Designing a minibinder against peptide deformylase

A site built largely from loops poses a mixed chemical problem. Its nonpolar side chains benefit from being covered, while its backbone amides and carbonyls give up water when buried and need new hydrogen-bond partners. Here the site belongs to peptide deformylase from Bacillaceae, and the binder has 63 residues. All the complexes described are computer models, and every binding outcome is a prediction drawn from them, not a measurement.

Target sequence: MFSILTFPNPILFQKAIDVEHIYSVTPLLNEMKTFVENSPHVLGISLPQVGVSKRAFVARFTTGTEILINPNFYILDPTPNSLPSGEGCISLPGIIGIVPRYLIIRISYLSIFGERIFREMGGMDSIIFQHEFDHLEGILFTSKTLQAF

Starting binder: MELYVIKRLEKDGETSLYVADNGQTEYTLDEAKEVAKDVREENKDTGDQFFVQPANAEEYNLG

Computed backbone of the complex, before any changes:
């Protein structure tokens, strides 16, 4: 059972630290995964958003809902790509913005079993990953909107 | 034609829909941009943020 933190909670602005012991966060991450799977309009949620300043999140990709621990990424195509209707954030209810994201990225992360996974992502998956990754950096999307929207 | 609203986000996290003096809440994109520009200037000392967004946009919470 967890509560979602909302702006202006200061934890949302902290740079999160690496997960050192996967087992210490696995029960919470599994709860978060179930929450996302049962919430049609929620495409991800990060540990900082539930009050834990550590580098992990859950994301609903086209291939399924994944738990990503200590993620990182490399830019393959920096062409700007945005969700046309705007992106929102469960920590900023009712606020929507257009945010330029990198079109194609290569990601790495640990599974809950400690396996290192590499994937390439484009389209919506790339946008979701970068949004969640920003939460690990203490960045909310409202600082990246084009404001002209 | 797609219509837009202006959302206010206060420093304490409160959100609200901006309502003009004449009661107008929905605008064309160009109108919304101009209204938002004026409202931001009028509120420059409050720390409030103003976001132009589609009036009927379905919220996709990416995280």
């Amino acid at each position: 059972m967890f509560s979602i933190l909302t702006f202006p909670n200061p934890i949302l602005f902290q740079k999160a630290i690496d997960v050192e012991h996967i087992y210490s966060v696995t029960p919470l991450l599994n709860e978060m995964k179930t929450f996302v799977e049962n919430s049609p309009h929620v495409l991800g949620i990060s540990l900082p958003q539930v009050g834990v300043s550590k580098r992990a999140f859950v994301a609903r990709f086209t291939t399924g809902t994944e738990i990503l621990i200590n993620p990182n990424f490399y830019i393959l195509d920096p062409t700007p790509n945005s969700l046309p209707s705007g992106e929102g954030c469960i920590s900023l209810p009712g606020i929507i913005g257009i945010v330029p994201r990198y079109l194609i990225i290569r990601i790495s992360y640990l599974s809950i079993f400690g396996e290192r996974i590499f994937r390439e992502m484009g389209g919506m998956d790339s946008i979701i990953f970068q949004h969640e990754f920003d939460h690990l950096e203490g960045i909310l999307f409202t600082s990246k909107t084009l404001q002209a929207f | 034609m797609e219509l837009y609203v202006i959302k206010r986000l206060e420093k304490d996290g409160e959100t609200s829909l901006y309502v003009a003096d004449n009661g107008q809440t929905e605008y064309t994109l160009d109108e919304a941009k101009e209204v938002a520009k004026d409202v931001r200037e009028e509120n420059k000392d409050t720390g409030d943020q103003f976001f132009v967004q589609p009036a009927n946009a379905e919220e996709y919470n990416l995280g």

The starting binder lays a three-stranded surface and a helix against the target, and its C-terminal tail, residues 58 to 63, runs between target loops toward Q49, H131, E132 and H135. Each design makes one or more swaps in the parent, meaning the best binder so far, and is compared with it.

1. Y4A shortens a tyrosine on the binder's first strand that rests against target F149. The design ranks about level with the parent, which stays. A4 makes no lasting contact with the target, so the meeting of the two aromatic rings appears dispensable. A contact seen in a model need not contribute much.

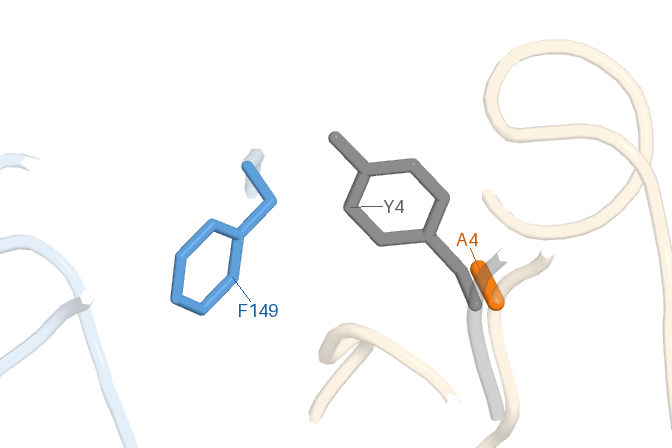
Y4A beside target F149, with the old side chain in gray, the new one in orange and target residues in blue. Only one of the repeated predictions is pictured each time, with dashes for its possible hydrogen bonds; some don't hold up in repeat predictions, and the text doesn't count them.

2. Y4D+F51M changes that same tyrosine and a third-strand phenylalanine lying against target I95 and T142. The pair is disfavored by the calculation and is dropped. The binder cannot be placed reliably, so there are no new contacts to read. A charge near target F149 or the loss of a rigid ring at 51 could be responsible, and this design cannot separate them.

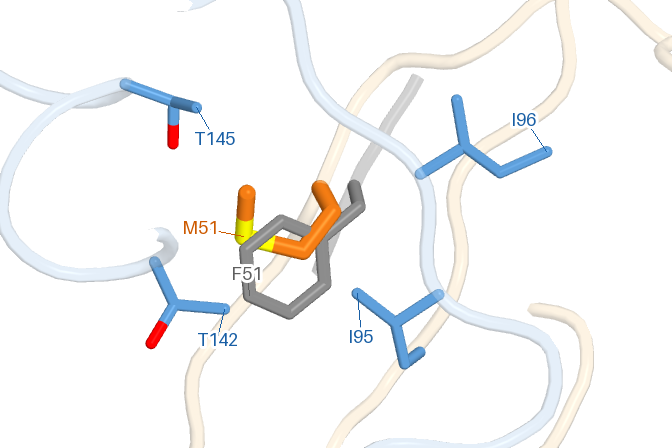
F51M with target I95, I96, T142 and T145.

3. R40N replaces an arginine on the binder's helix that only grazes target Q147. It ranks lower, and the parent is retained. N40 has no persistent target partner. Elsewhere, binder K33 gains contact with target F149, binder P54 loses it, and binder Q53 gives up its hydrogen bond to the backbone of target G94. The long arginine may help set how the binder sits, despite its slight direct contact.

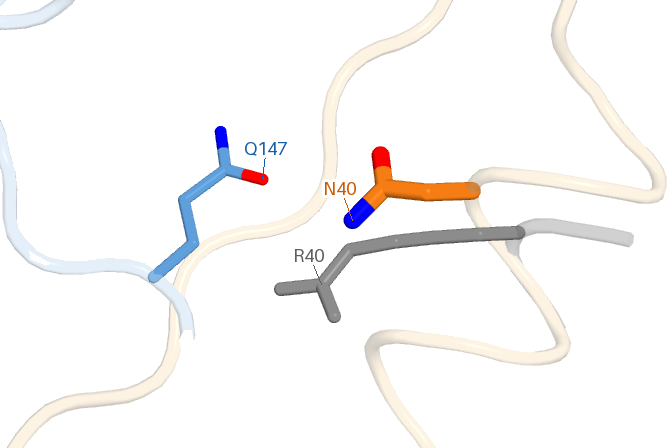
R40N near target Q147.

4. L9Y alters a first-strand leucine nestled against target F7 and L92. The swap is computed to be unfavorable and is not kept. No dependable arrangement of the complex emerges. One plausible reading is that this nonpolar patch accommodates leucine more readily than a longer, rigid ring tipped with a hydroxyl.

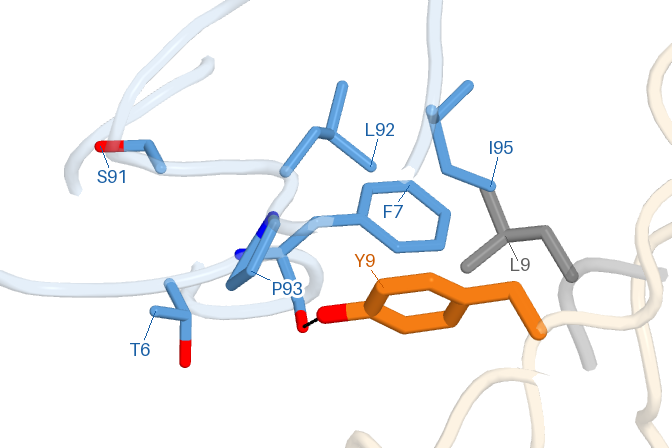
L9Y among target F7, S91, L92, P93 and I95.

5. K11V changes a binder loop lysine that brushes target F7 and P8. This design ranks higher and becomes the parent. V11 touches the same residues just as lightly, and binder V52 loses contact with target F149, so the contacts do not explain the gain. An uncharged side chain may simply suit these nonpolar neighbors better.

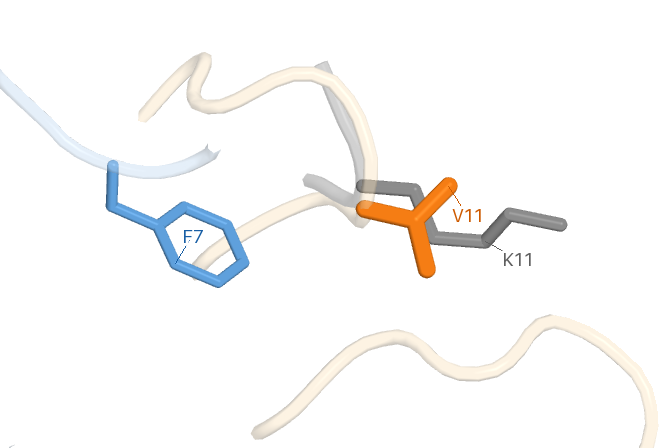
K11V near target F7.

6. Q53L replaces a third-strand glutamine that hydrogen-bonds to the backbone of target G94 and I96 and lies against I96 and F149. The design ranks far lower, leaving the parent in place. The model offers no trustworthy position for the binder. Leucine is similar in size to glutamine but has no side-chain donor or acceptor, so it would probably cover the target's backbone without replacing the water it displaces.

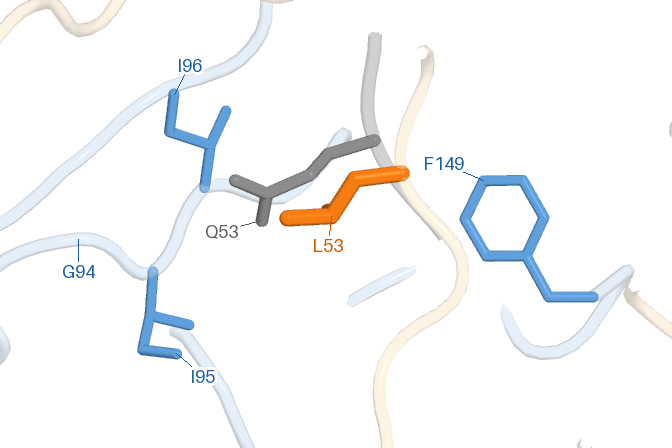
Q53L with target G94, I95, I96 and F149.

7. T15V+V39I combines a swap on the second strand, where binder T15 touches target I95, with one in the helix, where binder V39 has no regular target contact. The calculation favors the pair, and both swaps enter the parent. V15 still meets I95, while I39 stays clear of the target. Exchanging a hydroxyl for a methyl should suit an isoleucine neighbor, and I39 might fill out the binder's own fold, but neither swap can be credited separately.

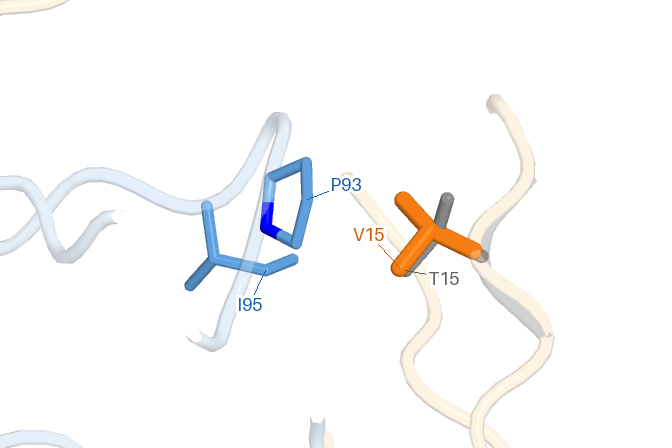
T15V beside target P93 and I95.

8. N61Y changes a tail asparagine whose backbone pairs with target H41 and L43. It also contacts target G88, C89 and I90 and hydrogen-bonds to the backbone of C89. The swap is computed to be favorable and is carried forward. Y61 preserves the backbone pairing and lies against V42, C89 and I90, without the hydrogen bond to C89. Binder Y60 now touches target H41, and binder L62 reaches target M124 and I128 while losing a backbone bond to G44. Better nonpolar packing along the tail probably outweighs the lost hydrogen bonds.

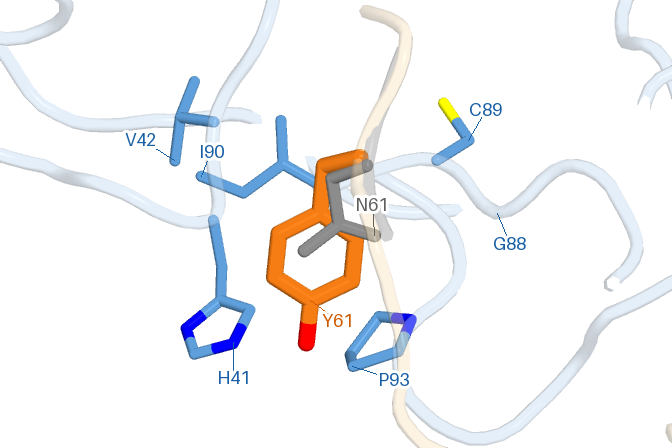
N61Y among target H41, V42, G88, C89 and I90.

9. Q53W puts tryptophan in place of the glutamine that touches target I96 and bonds to the backbone of G94 and I96. It is strongly disfavored, and the parent keeps Q53. The binder's placement becomes uncertain. Tryptophan has an NH donor, but its bulky ring is unlikely to reproduce the geometry of a slim amide that both donates and accepts.

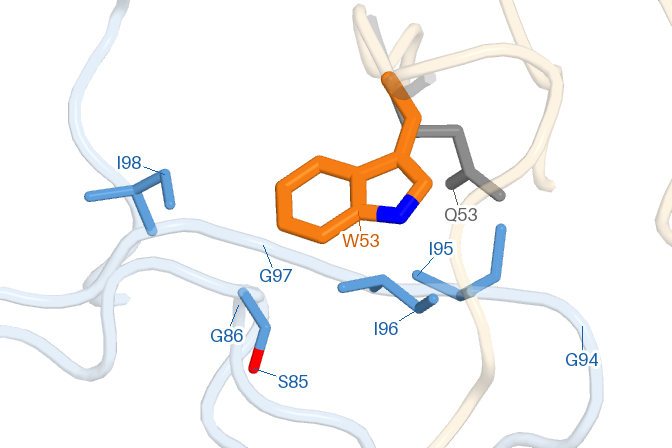
Q53W with target G94, I95, I96 and G97.

10. Y61P replaces the tyrosine that covers target V42, C89 and I90 and pairs through its backbone with H41 and L43. The design ranks lower and is set aside. P61 retains the L43 bond and the C89 and I90 contacts, but loses H41 and V42. Binder Y60 also loses its backbone bond to target G88, and binder L62 leaves target M124 while regaining its bond to G44. Proline has no backbone NH and restricts the chain's shape, which likely disturbs the pairing along the tail.

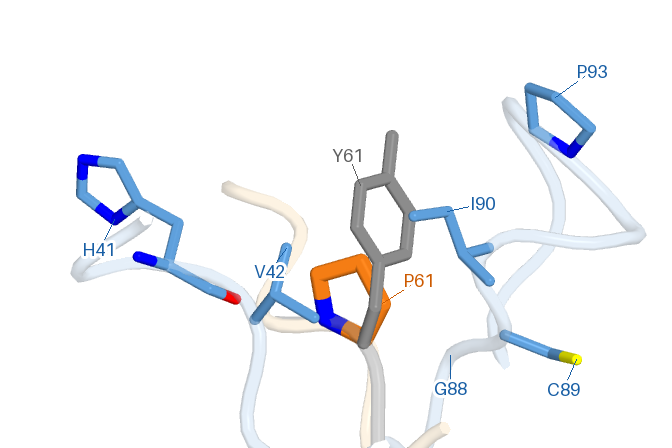
Y61P among target H41, V42, G88, C89 and I90.

11. Y4F+Q53D removes the hydroxyl from the tyrosine beside target F149 and changes the glutamine bonded to the backbone of target G94 and I96. Together they rank far below the parent, and neither is kept. The modeled complex is too uncertain to interpret. Since position 4 tolerated alanine, suspicion falls on the short, charged aspartate, although the design does not isolate it.

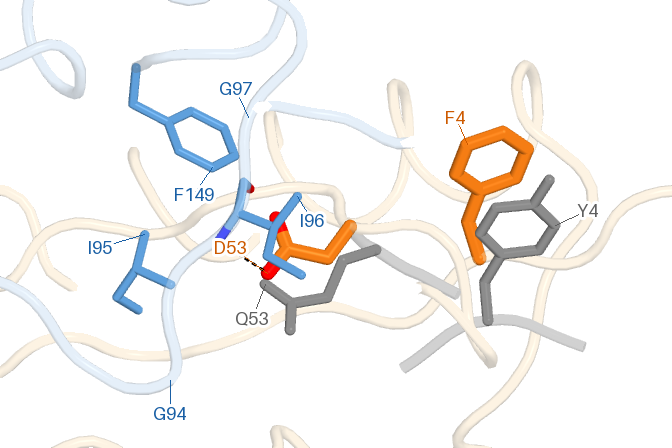
Q53D and Y4F with target G94, I95, I96 and F149.

12. Q53E+Y61D introduces acids at the glutamine facing target G94 and I96 and at the tyrosine covering target V42, C89 and I90. The combination is computed to be very unfavorable and is discarded. No reliable binding arrangement is found. Glutamate has nearly the shape of glutamine but, when charged, cannot donate to a backbone carbonyl, while aspartate at 61 would bring charge to a nonpolar patch. Either or both could account for the drop.

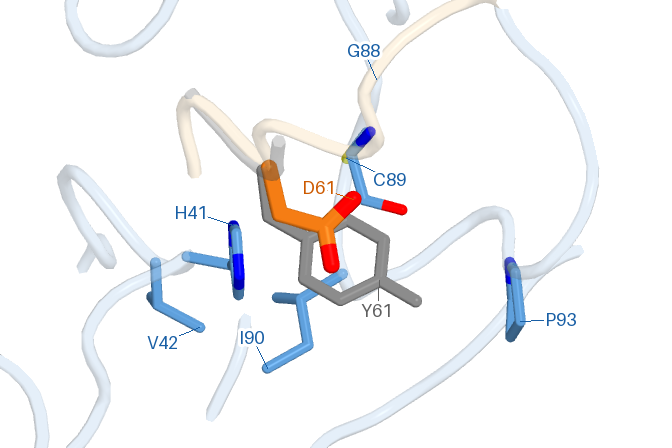
Y61D with target H41, V42, C89 and I90.

13. L62R changes a tail leucine enclosed by target L43, E87, M124, I127, I128 and H131, with its backbone bonded to G88. The calculation heavily disfavors it, so L62 remains. R62 instead makes backbone bonds with target H41, L43 and G44 and touches V42 and I90, largely the partners of Y61 in the parent. The long, charged side chain seems unable to settle in the leucine's mostly nonpolar pocket, displacing the tail even though the acidic E87 is nearby.

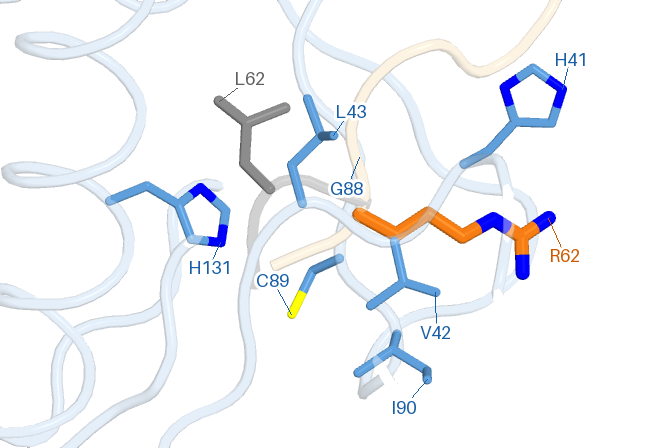
L62R with target H41, V42, L43, I90 and H131.

14. L9Q+Q53M makes the leucine against target F7 and L92 polar, and the glutamine bonded to target G94 and I96 nonpolar. This design ranks much lower, and the parent is unchanged. Q9 touches F7 and I95 but leaves L92. M53 lies against I95 and I96 without the hydrogen bonds, and binder E59 loses contact with target I96. The missing bonds fit the earlier results at 53, though the swap at 9 may share the cost.

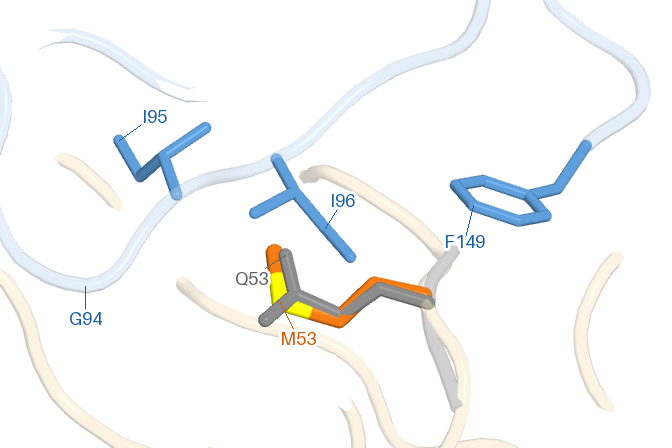
Q53M beside target G94, I95, I96 and F149.

15. L62H places histidine where leucine fills the pocket formed by target L43, E87, M124, I127, I128 and H131. The ranking is essentially unchanged, and the parent keeps leucine. H62 holds on to L43, E87, H131 and the backbone bond with G88, but leaves M124, I127 and I128. It adds contact with target L83 and a side-chain hydrogen bond to the G88 backbone, which may compensate for the lost nonpolar packing.

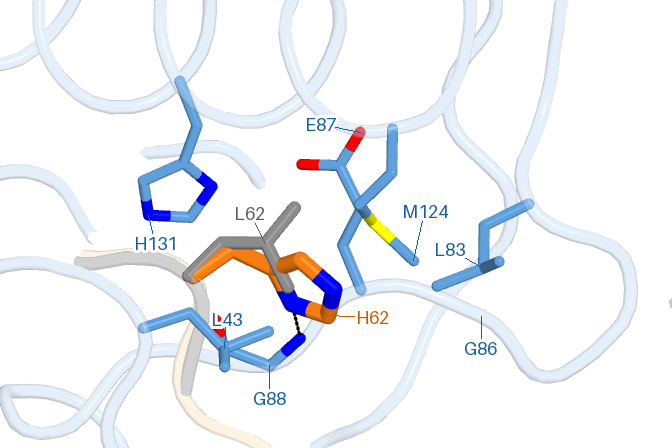
L62H among target L43, L83, E87, G88, M124 and H131.

16. E58M replaces a glutamate at the start of the tail that hydrogen-bonds to target H41. The calculation is indifferent to the swap, and it is not adopted. M58 rests against H41 instead. A hydrogen bond at the edge of an interface competes with water and often yields little, so simple contact with the histidine may serve equally well.

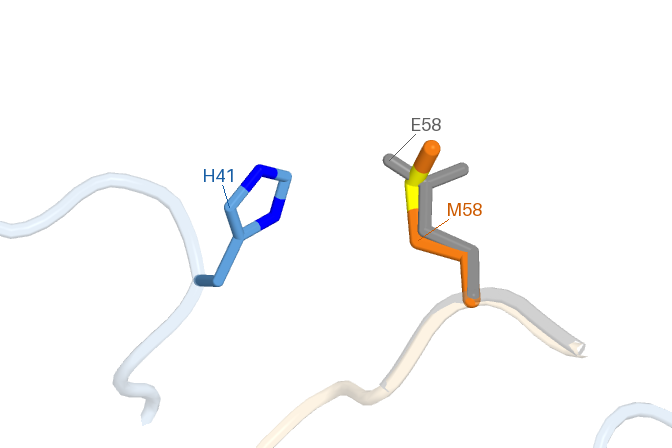
E58M beside target H41.

17. G63N adds a side chain to the binder's terminal glycine, whose backbone hydrogen-bonds to target Q49, H131 and E132 and to the backbone of I90. The result is computed to be strongly unfavorable, and G63 stays. N63 makes main-chain bonds to H131, E132 and H135 but loses Q49, while its side chain bonds to the backbone of G44 and I90. Binder L62 also loses contact with target M124. Despite the new bonds, the added bulk probably forces the terminus out of its preferred seat.

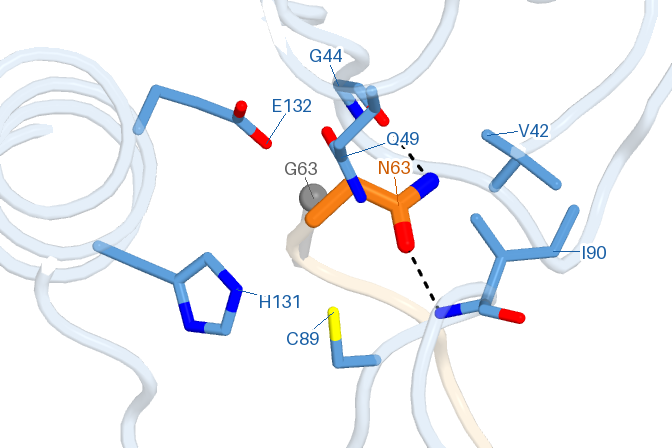
G63N with target G44, Q49, I90, H131 and E132.

18. G63V gives a branched, nonpolar side chain to the same glycine, held by target Q49, I90, H131 and E132. It falls far below the parent in rank and is dropped. V63 retains the H131 bond but otherwise takes up partners of the parent's L62, touching target E87 and I128 and pairing with G88. Binder E59 loses its hold on target G94 and I96. The tail appears to slip by about one residue, again suggesting that the terminal site has little room for a side chain.

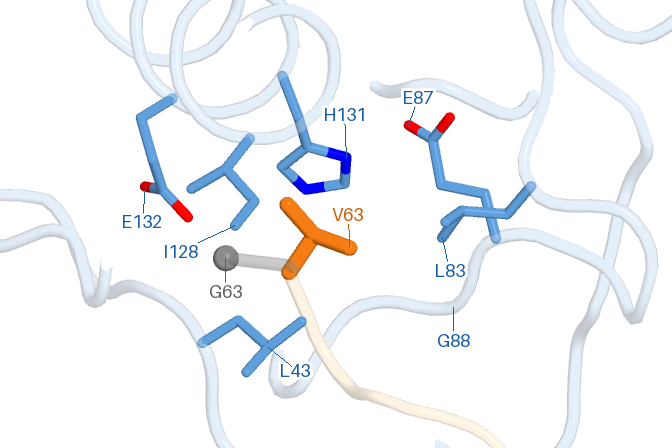
G63V with target E87, G88, I128, H131 and E132.

19. L62Y enlarges the leucine that sits among target L43, E87, M124, I127, I128 and H131. The design is disfavored by the calculation, and the parent stands. Y62 keeps most of these neighbors and the backbone bond to G88, exchanging M124 for L83, while binder G63 gains a bond to target H135. The contacts alone do not explain the decline. Given that histidine is tolerated, the larger size of tyrosine is a likelier cause than its being aromatic.

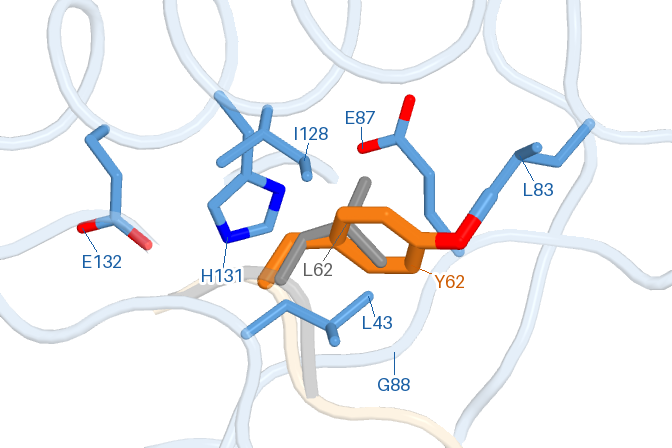
L62Y among target L43, L83, E87, I128 and H131.

The best binder overall is design 8, which carries K11V+T15V+V39I+N61Y. It ranks far higher than the starting binder, and its interface is predicted with confidence.

Final binder: MELYVIKRLEVDGEVSLYVADNGQTEYTLDEAKEVAKDIREENKDTGDQFFVQPANAEEYYLG

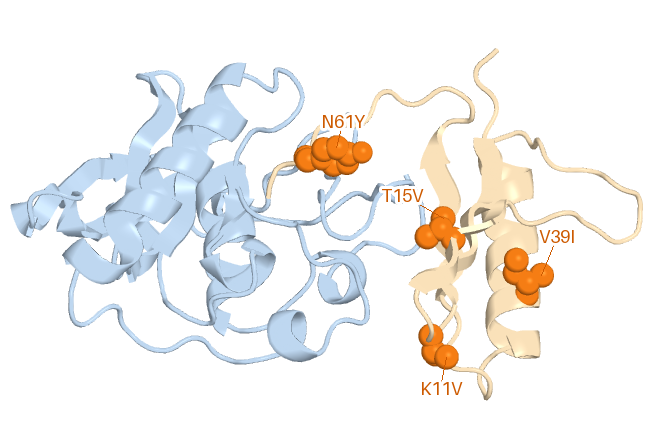
The whole final complex, with the target in pale blue, the binder in pale orange and the side chains that differ from the start as orange spheres.

Against this target, the predictions favor a tail that pairs its backbone with target H41, L43, G88 and I90 and ends in glycine at 63, near target Q49, H131 and E132. Binder position 61 does best with tyrosine over target V42, C89 and I90, and proline there is disfavored. Position 62 suits a medium-sized side chain, leucine or histidine, whereas tyrosine and especially arginine rank lower. Both side chains tried at 63, one polar and one nonpolar, carry a large predicted cost.

Outside the tail, the calculation favors glutamine at binder position 53, hydrogen-bonded to the backbone of target G94 and I96, and every design that replaces it ranks far lower. It prefers leucine to tyrosine at 9, against target F7 and L92, arginine to asparagine at 40, and valine to lysine at 11. V15 and I39 are supported only as a pair, and F51, against target I95 and T142, is never tested alone. Positions 4 and 58 look more permissive. Overall, the predictions favor well-fitted nonpolar side chains on the target's greasy patches and precise polar partners for its exposed backbone, with no extra bulk or charged side chains at the tip of the tail.